Client: What is the starting design, and how does it sit on its target?

Consultant: It is an 86-residue minibinder against thioredoxin from Pseudomonas. All structures here are computed, and whether a mutation helps or hurts binding is a prediction that no measurement has confirmed.

Client: The target sequence is: MSYIQVVTDDSFDADVLKANGPVLVFFWHELSQSCKLLEPILEGLAPDYAGRLTVTKLNTNENTQTPNKYGVRALPTVFLFKKGEHDATKEGIFAKTDLSAFLDRNL

The starting binder is: MNLSDEEVLEALIERLEEAGQDAAAEFVRRYKEKKRRGIRIPPEKLKRMINALRTYINFVKDEFPPDLQELLRRFLEIMEREYRAQ

Co-folded model of the target and the binder:
Amino acid sequence: MSYIQVVTDDSFDADVLKANGPVLVFFWHELSQSCKLLEPILEGLAPDYAGRLTVTKLNTNENTQTPNKYGVRALPTVFLFKKGEHDATKEGIFAKTDLSAFLDRNL
Amino acid sequence: MNLSDEEVLEALIERLEEAGQDAAAEFVRRYKEKKRRGIRIPPEKLKRMINALRTYINFVKDEFPPDLQELLRRFLEIMEREYRAQ
Repeated sequence: MSYIQVVTDDSFDADVLKANGPVLVFFWHELSQSCKLLEPILEGLAPDYAGRLTVTKLNTNENTQTPNKYGVRALPTVFLFKKGEHDATKEGIFAKTDLSAFLDRNL
Repeated sequence: MNLSDEEVLEALIERLEEAGQDAAAEFVRRYKEKKRRGIRIPPEKLKRMINALRTYINFVKDEFPPDLQELLRRFLEIMEREYRAQ
């Protein structure tokens, strides 16, 4: 079982924009080594934010509309959404502590 | 500059591994092995592989030196040529 929910271009409105609380969206690509390194970090961190944050991921190979709409140009990229609005961005490779700090600062 | 298809794939694997891009290197290695063994890639799967590589190139183009970008584009051309031949 994964703590990270899969979202797609088709489900983004319902699962992210109309969600009942903050949503983190991890934009990834299967050929990106940095994304492969970040995913287990995010899996390990997600339980610490249960009830405060929904953690999701979107495959940028299979879903091009959402990354284009929001201008995602680098990987890995995580977006924080609150009340259907893009609230904060973190790009590049980051350690678990950097991700925790980002979330604590913005939640 | 006049590398064979096999030489392009070999160079690309080496350069991707040097750059720490092991996931992409494995993708190239799997394609290379199928070609070496004469295994036909179904057209729909090959199309998905082409799209994956094309989108990857767009995400990494500002990170990689020009010669690595050129090897990636050469690989894309190799797969596109195979796709058109089917």

Consultant: The binder lays helices 2 and 3 against a patch made mostly of loops. Its A23, F27 and Y56 gather around target L31, and A23 also meets target K36 and makes a backbone hydrogen bond with Q33. Binder A52 has backbone hydrogen bonds with target H29 and N61, while binder T55 bonds to H29. Binder F59 rests against target T60, V72, R73, A74 and L75.

Client: What does R40E do, in a binder loop?

Consultant: Predicted binding is about the same. The charge reverses, but neither side chain keeps in touch with the target. The starting design remains the reference.

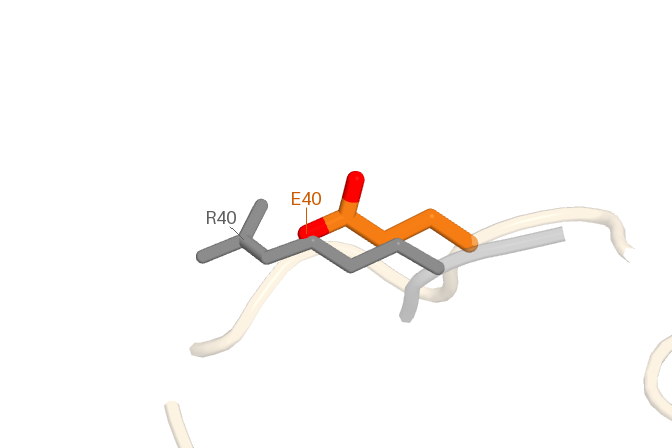
R40E, with no target residue near enough to draw; close-ups show the old side chain in gray, the new one in orange and target residues in blue. Throughout, dashed lines are the polar contacts of just the one model drawn; the text goes by what most predictions agree on, which may be fewer bonds.

Client: And A52E, on helix 3?

Consultant: This candidate is far less likely to bind, by the model. Alanine's backbone bonds with target H29 and N61 give way to no dependable placement at all. Any reason is an inference, but a new negative charge near target E30 could be unwelcome.

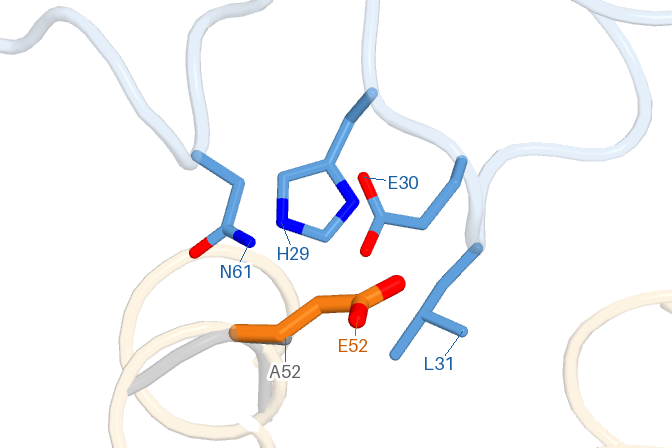
A52E laid onto the earlier design's pose, beside target H29, E30, L31 and N61.

Client: What about Q21E, in the loop before helix 2?

Consultant: It is predicted to bind better and becomes the reference. Glutamine only grazes target L31 and Q33, and glutamate is similarly peripheral, also brushing S32. Nearby, binder A24 gains a backbone-to-backbone hydrogen bond with target L31. The mutation may act by subtly reseating this stretch, since its own contacts explain little.

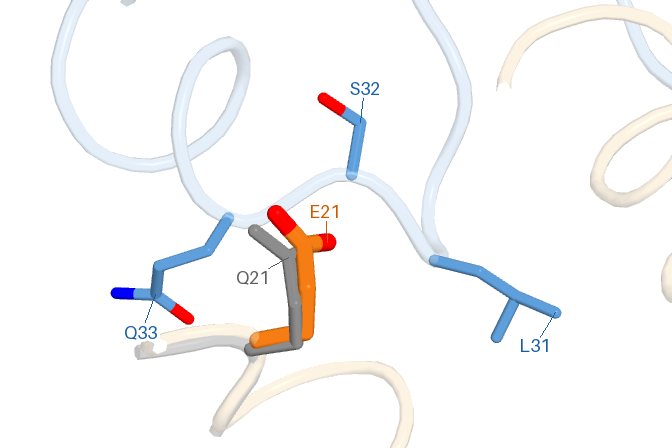
Q21E with target L31, S32 and Q33.

Client: With Q21E in place, how does T55Q fare?

Consultant: The modelled interface deteriorates sharply. Threonine hydrogen-bonds to target H29, whereas the longer glutamine only leans on it and bonds to the backbone of target T60 and N61. Those new bonds apparently cannot replace the short hydroxyl's fit.

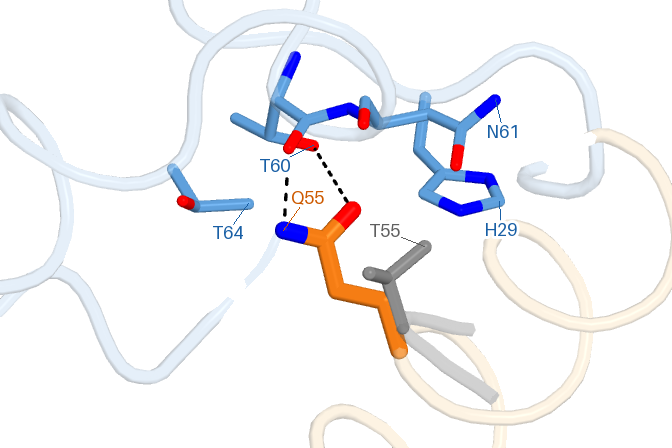
T55Q among target H29, T60, N61 and T64.

Client: What happens with A23G, on helix 2?

Consultant: Predicted binding is much worse. The backbone bond with target Q33 survives, but the contact with target L31 goes with the methyl group. Glycine also tends to loosen helices, which may add to the cost.

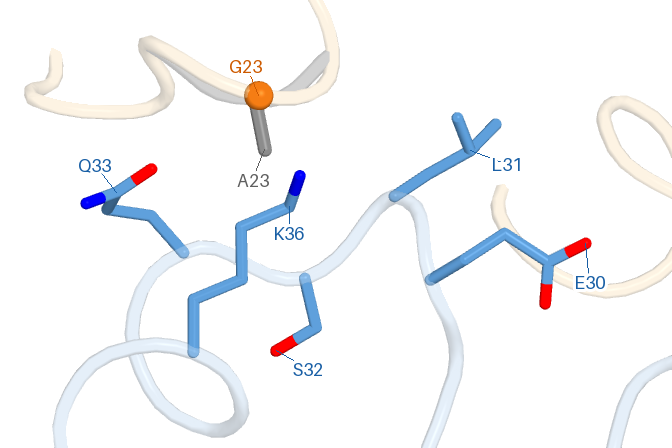
A23G facing target E30, L31, S32, Q33 and K36.

Client: And D22H, next door?

Consultant: The modelled interface is neither better nor worse. Histidine lies against target Q33, which aspartate only skims, while binder A24 loses its bond with target L31. Either these changes offset each other or neither matters much. The reference keeps D22.

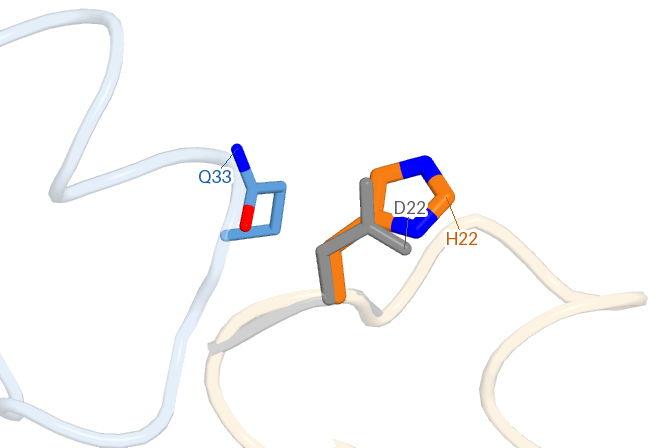
D22H beside target Q33.

Client: How does A52F do?

Consultant: It is predicted to bind far worse. The ring presses against target H29, E30, L31 and N61, and the backbone bond with H29 stays. The one with N61 goes, as does the bond between binder A24 and target L31. A large, rigid ring may be too much for this space.

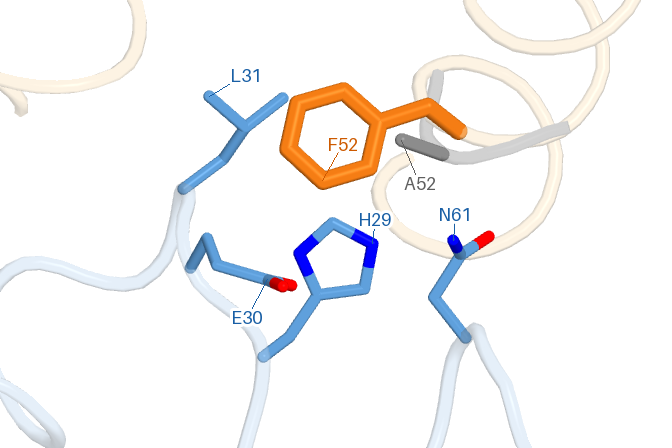
A52F against target H29, E30, L31 and N61.

Client: And A52L?

Consultant: The modelled interface improves, so Q21E+A52L becomes the reference. Leucine touches the same target residues as phenylalanine, keeps the same H29 bond and gives up the same bonds at target N61 and binder A24. The contacts therefore cannot explain the opposite outcomes. Shape plausibly does: leucine fills space that alanine leaves empty, with less bulk than a ring and without glutamate's charge.

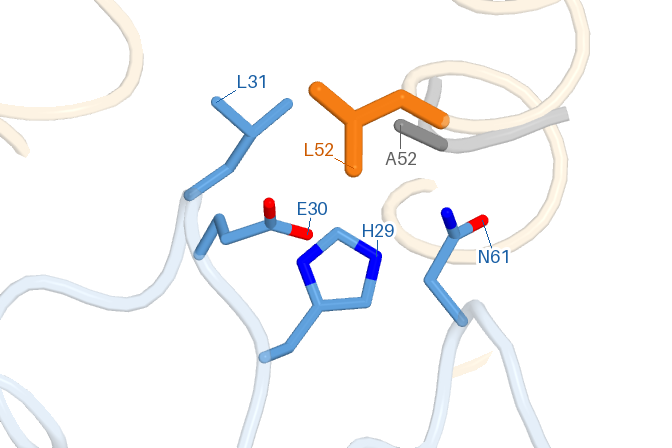
A52L against target H29, E30, L31 and N61.

Client: What does M1N do, at the start of the binder?

Consultant: It makes no real difference to predicted binding. Neither methionine nor asparagine has a lasting contact with the target, and the reference stands.

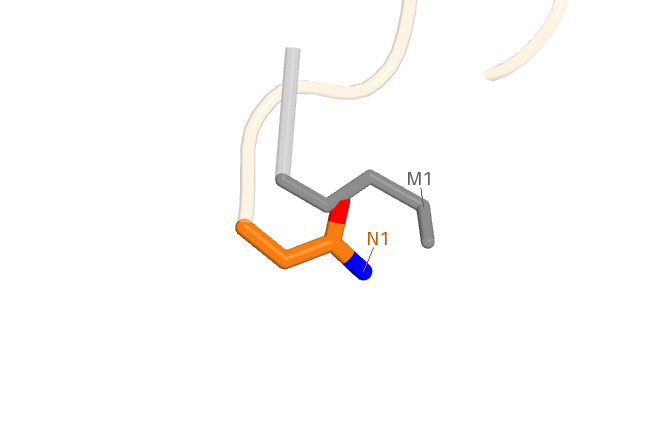
M1N, with no target residue close enough to show.

Client: What about T55I?

Consultant: That candidate is predicted to bind worse. In the current reference, threonine hydrogen-bonds to both target H29 and N61 and nestles against N61. Isoleucine has a similar branched shape and touches both, but without a hydroxyl it bonds to neither. This suggests that the polar group matters as well as the fit.

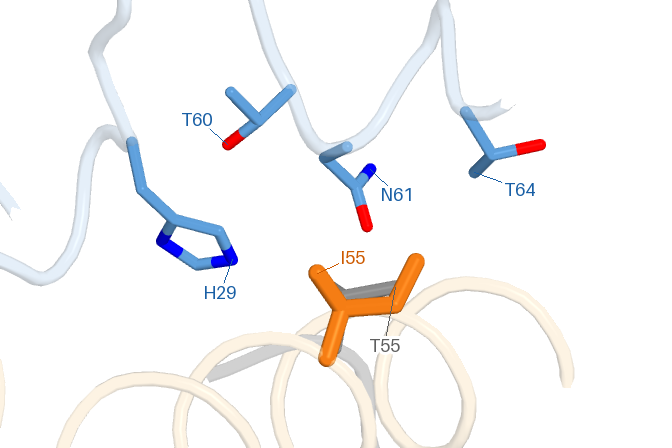
T55I among target H29, T60, N61 and T64.

Client: And L3M, in the binder's opening loop?

Consultant: The predicted outcome is essentially unchanged. One hydrophobic side chain replaces another, neither engaging the target, so the reference keeps L3.

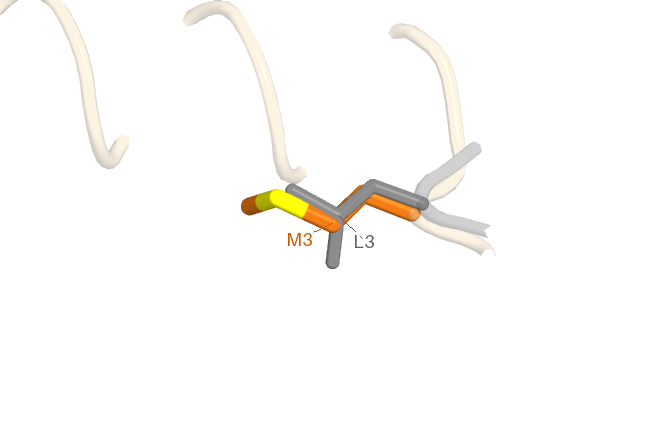
L3M, with no target residue in drawing range.

Client: How does E6D fare, on helix 1?

Consultant: Modelled binding stays level. The side chain shortens and keeps its charge, with no persistent target contact before or after. The mutation is not carried forward.

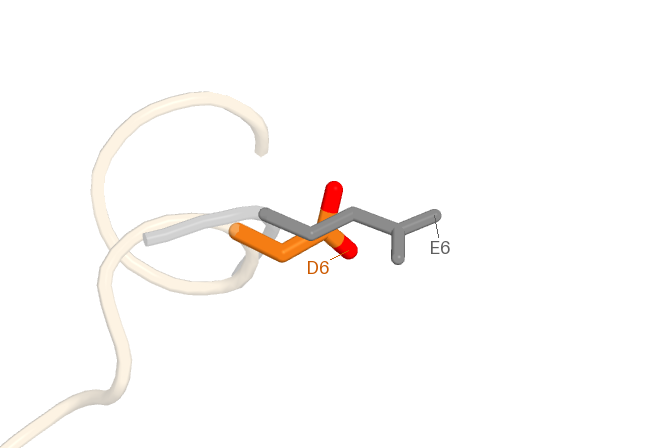
E6D, with no target residue nearby to display.

Client: What happens with L52N?

Consultant: By the model, it is much less likely to bind. Asparagine keeps the backbone bond with target H29, restores the one with N61 and adds hydrogen bonds to H29 and E30, but loses leucine's snug contact with those last two. The two side chains are similar in size, so the site seems to prefer a nonpolar surface. A polar group must shed water to enter, and its new bonds may not repay that cost.

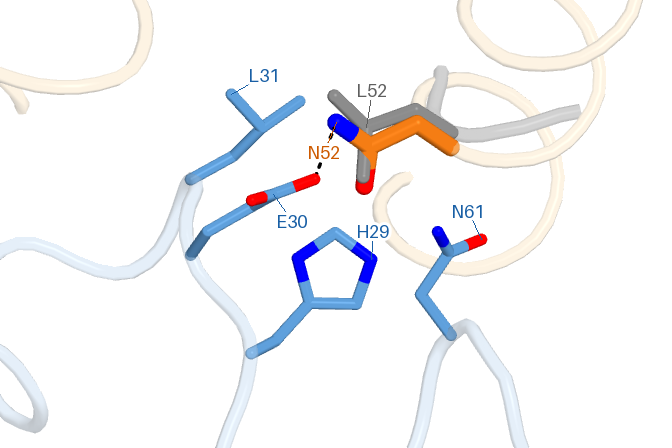
L52N with target H29, E30, L31 and N61.

Client: And T55H?

Consultant: The modelled interface deteriorates a great deal. Histidine still touches and bonds to target N61, but threonine's bond to H29 disappears. So does a backbone bond that neighbouring binder Y56 makes with H29 in the reference. Every replacement so far at 55 is larger than threonine and loses its H29 bond, so both size and that bond may count.

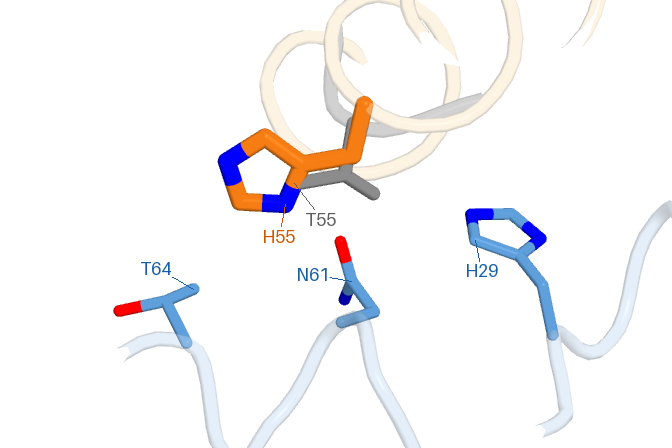
T55H near target H29, N61 and T64.

Client: What does F59Y do, further along helix 3?

Consultant: It is predicted to bind about as well as the reference. Both rings lie against target T60, V72, R73, A74 and L75. The added hydroxyl seems to be tolerated without contributing, and F59 stays.

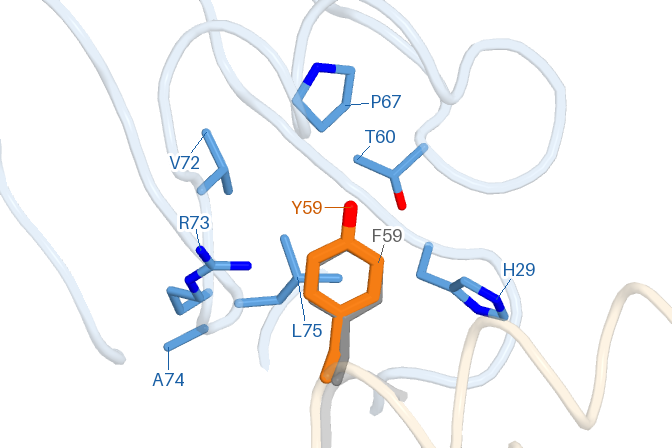
F59Y with target H29, T60, P67, V72, R73, A74 and L75.

Client: How about A23F?

Consultant: This candidate is less likely to bind, by the model. Like alanine in this reference, phenylalanine touches target L31 and K36. It also lies against Q33, but the backbone bond with Q33 passes from binder position 23 to D22. The ring may be nudging the helix out of place. With glycine also worse, alanine looks the best size of the three.

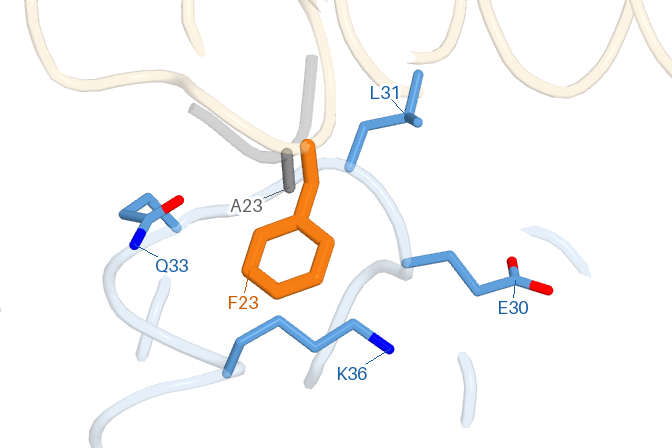
A23F facing target E30, L31, Q33 and K36.

Client: What happens with Y56I, on helix 3?

Consultant: Predicted binding is far worse. Tyrosine covers target H29 and L31 and has its backbone bond with H29, but with isoleucine the binder has no reliable position on the target. Hydrophobic character alone appears insufficient, perhaps because a branched chain cannot match the broad ring.

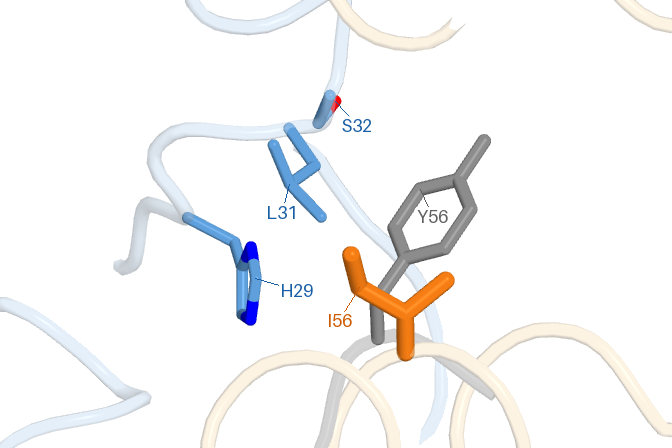
Y56I laid onto the earlier design's pose, beside target H29, L31 and S32.

Client: And Y56N?

Consultant: It too is predicted to bind much worse. The placement is again too uncertain to say what replaces tyrosine's contacts with target H29 and L31. Since both a polar and a nonpolar substitute fare badly, the lost ring is a plausible common cause.

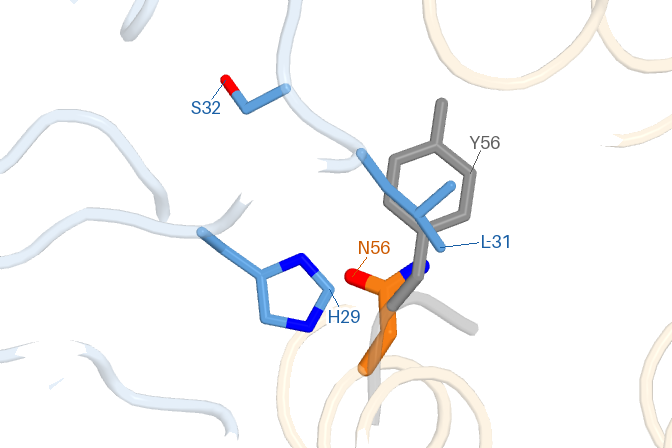
Y56N beside target H29, L31 and S32.

Client: Which design comes out best overall?

Consultant: Q21E+A52L, which is predicted to bind far better than the start and has a confidently modelled interface. Its sequence is: MNLSDEEVLEALIERLEEAGEDAAAEFVRRYKEKKRRGIRIPPEKLKRMINLLRTYINFVKDEFPPDLQELLRRFLEIMEREYRAQ

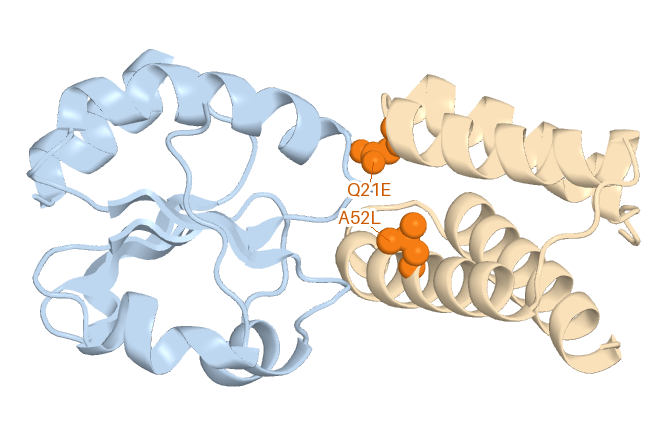
The final complex, with the target in pale blue, the binder in pale orange and the side chains of Q21E and A52L as orange spheres.

Client: So what does this target want from a binder?

Consultant: The predictions favor a close fit around target H29, L31 and N61. On the binder, that means a medium-sized nonpolar leucine at 52, a small hydrogen-bonding threonine at 55 and tyrosine's broad ring at 56. Alanine suits 23, where it meets target L31 and K36 and its backbone bonds to Q33. Binder F27 also touches target L31, though no candidate tests it. At 59, phenylalanine or tyrosine can cover target T60 and the loop from V72 to L75. Glutamate is favored over glutamine at binder position 21, on the rim, while the mutations away from the interface make little difference.

The predictions argue against glutamate, asparagine or phenylalanine at 52, larger side chains at 55, giving up the ring at 56, and glycine or a bulky ring at 23. Extra contacts or hydrogen bonds are no guarantee of better predicted binding, because the side chain also has to suit the size and polarity of its site.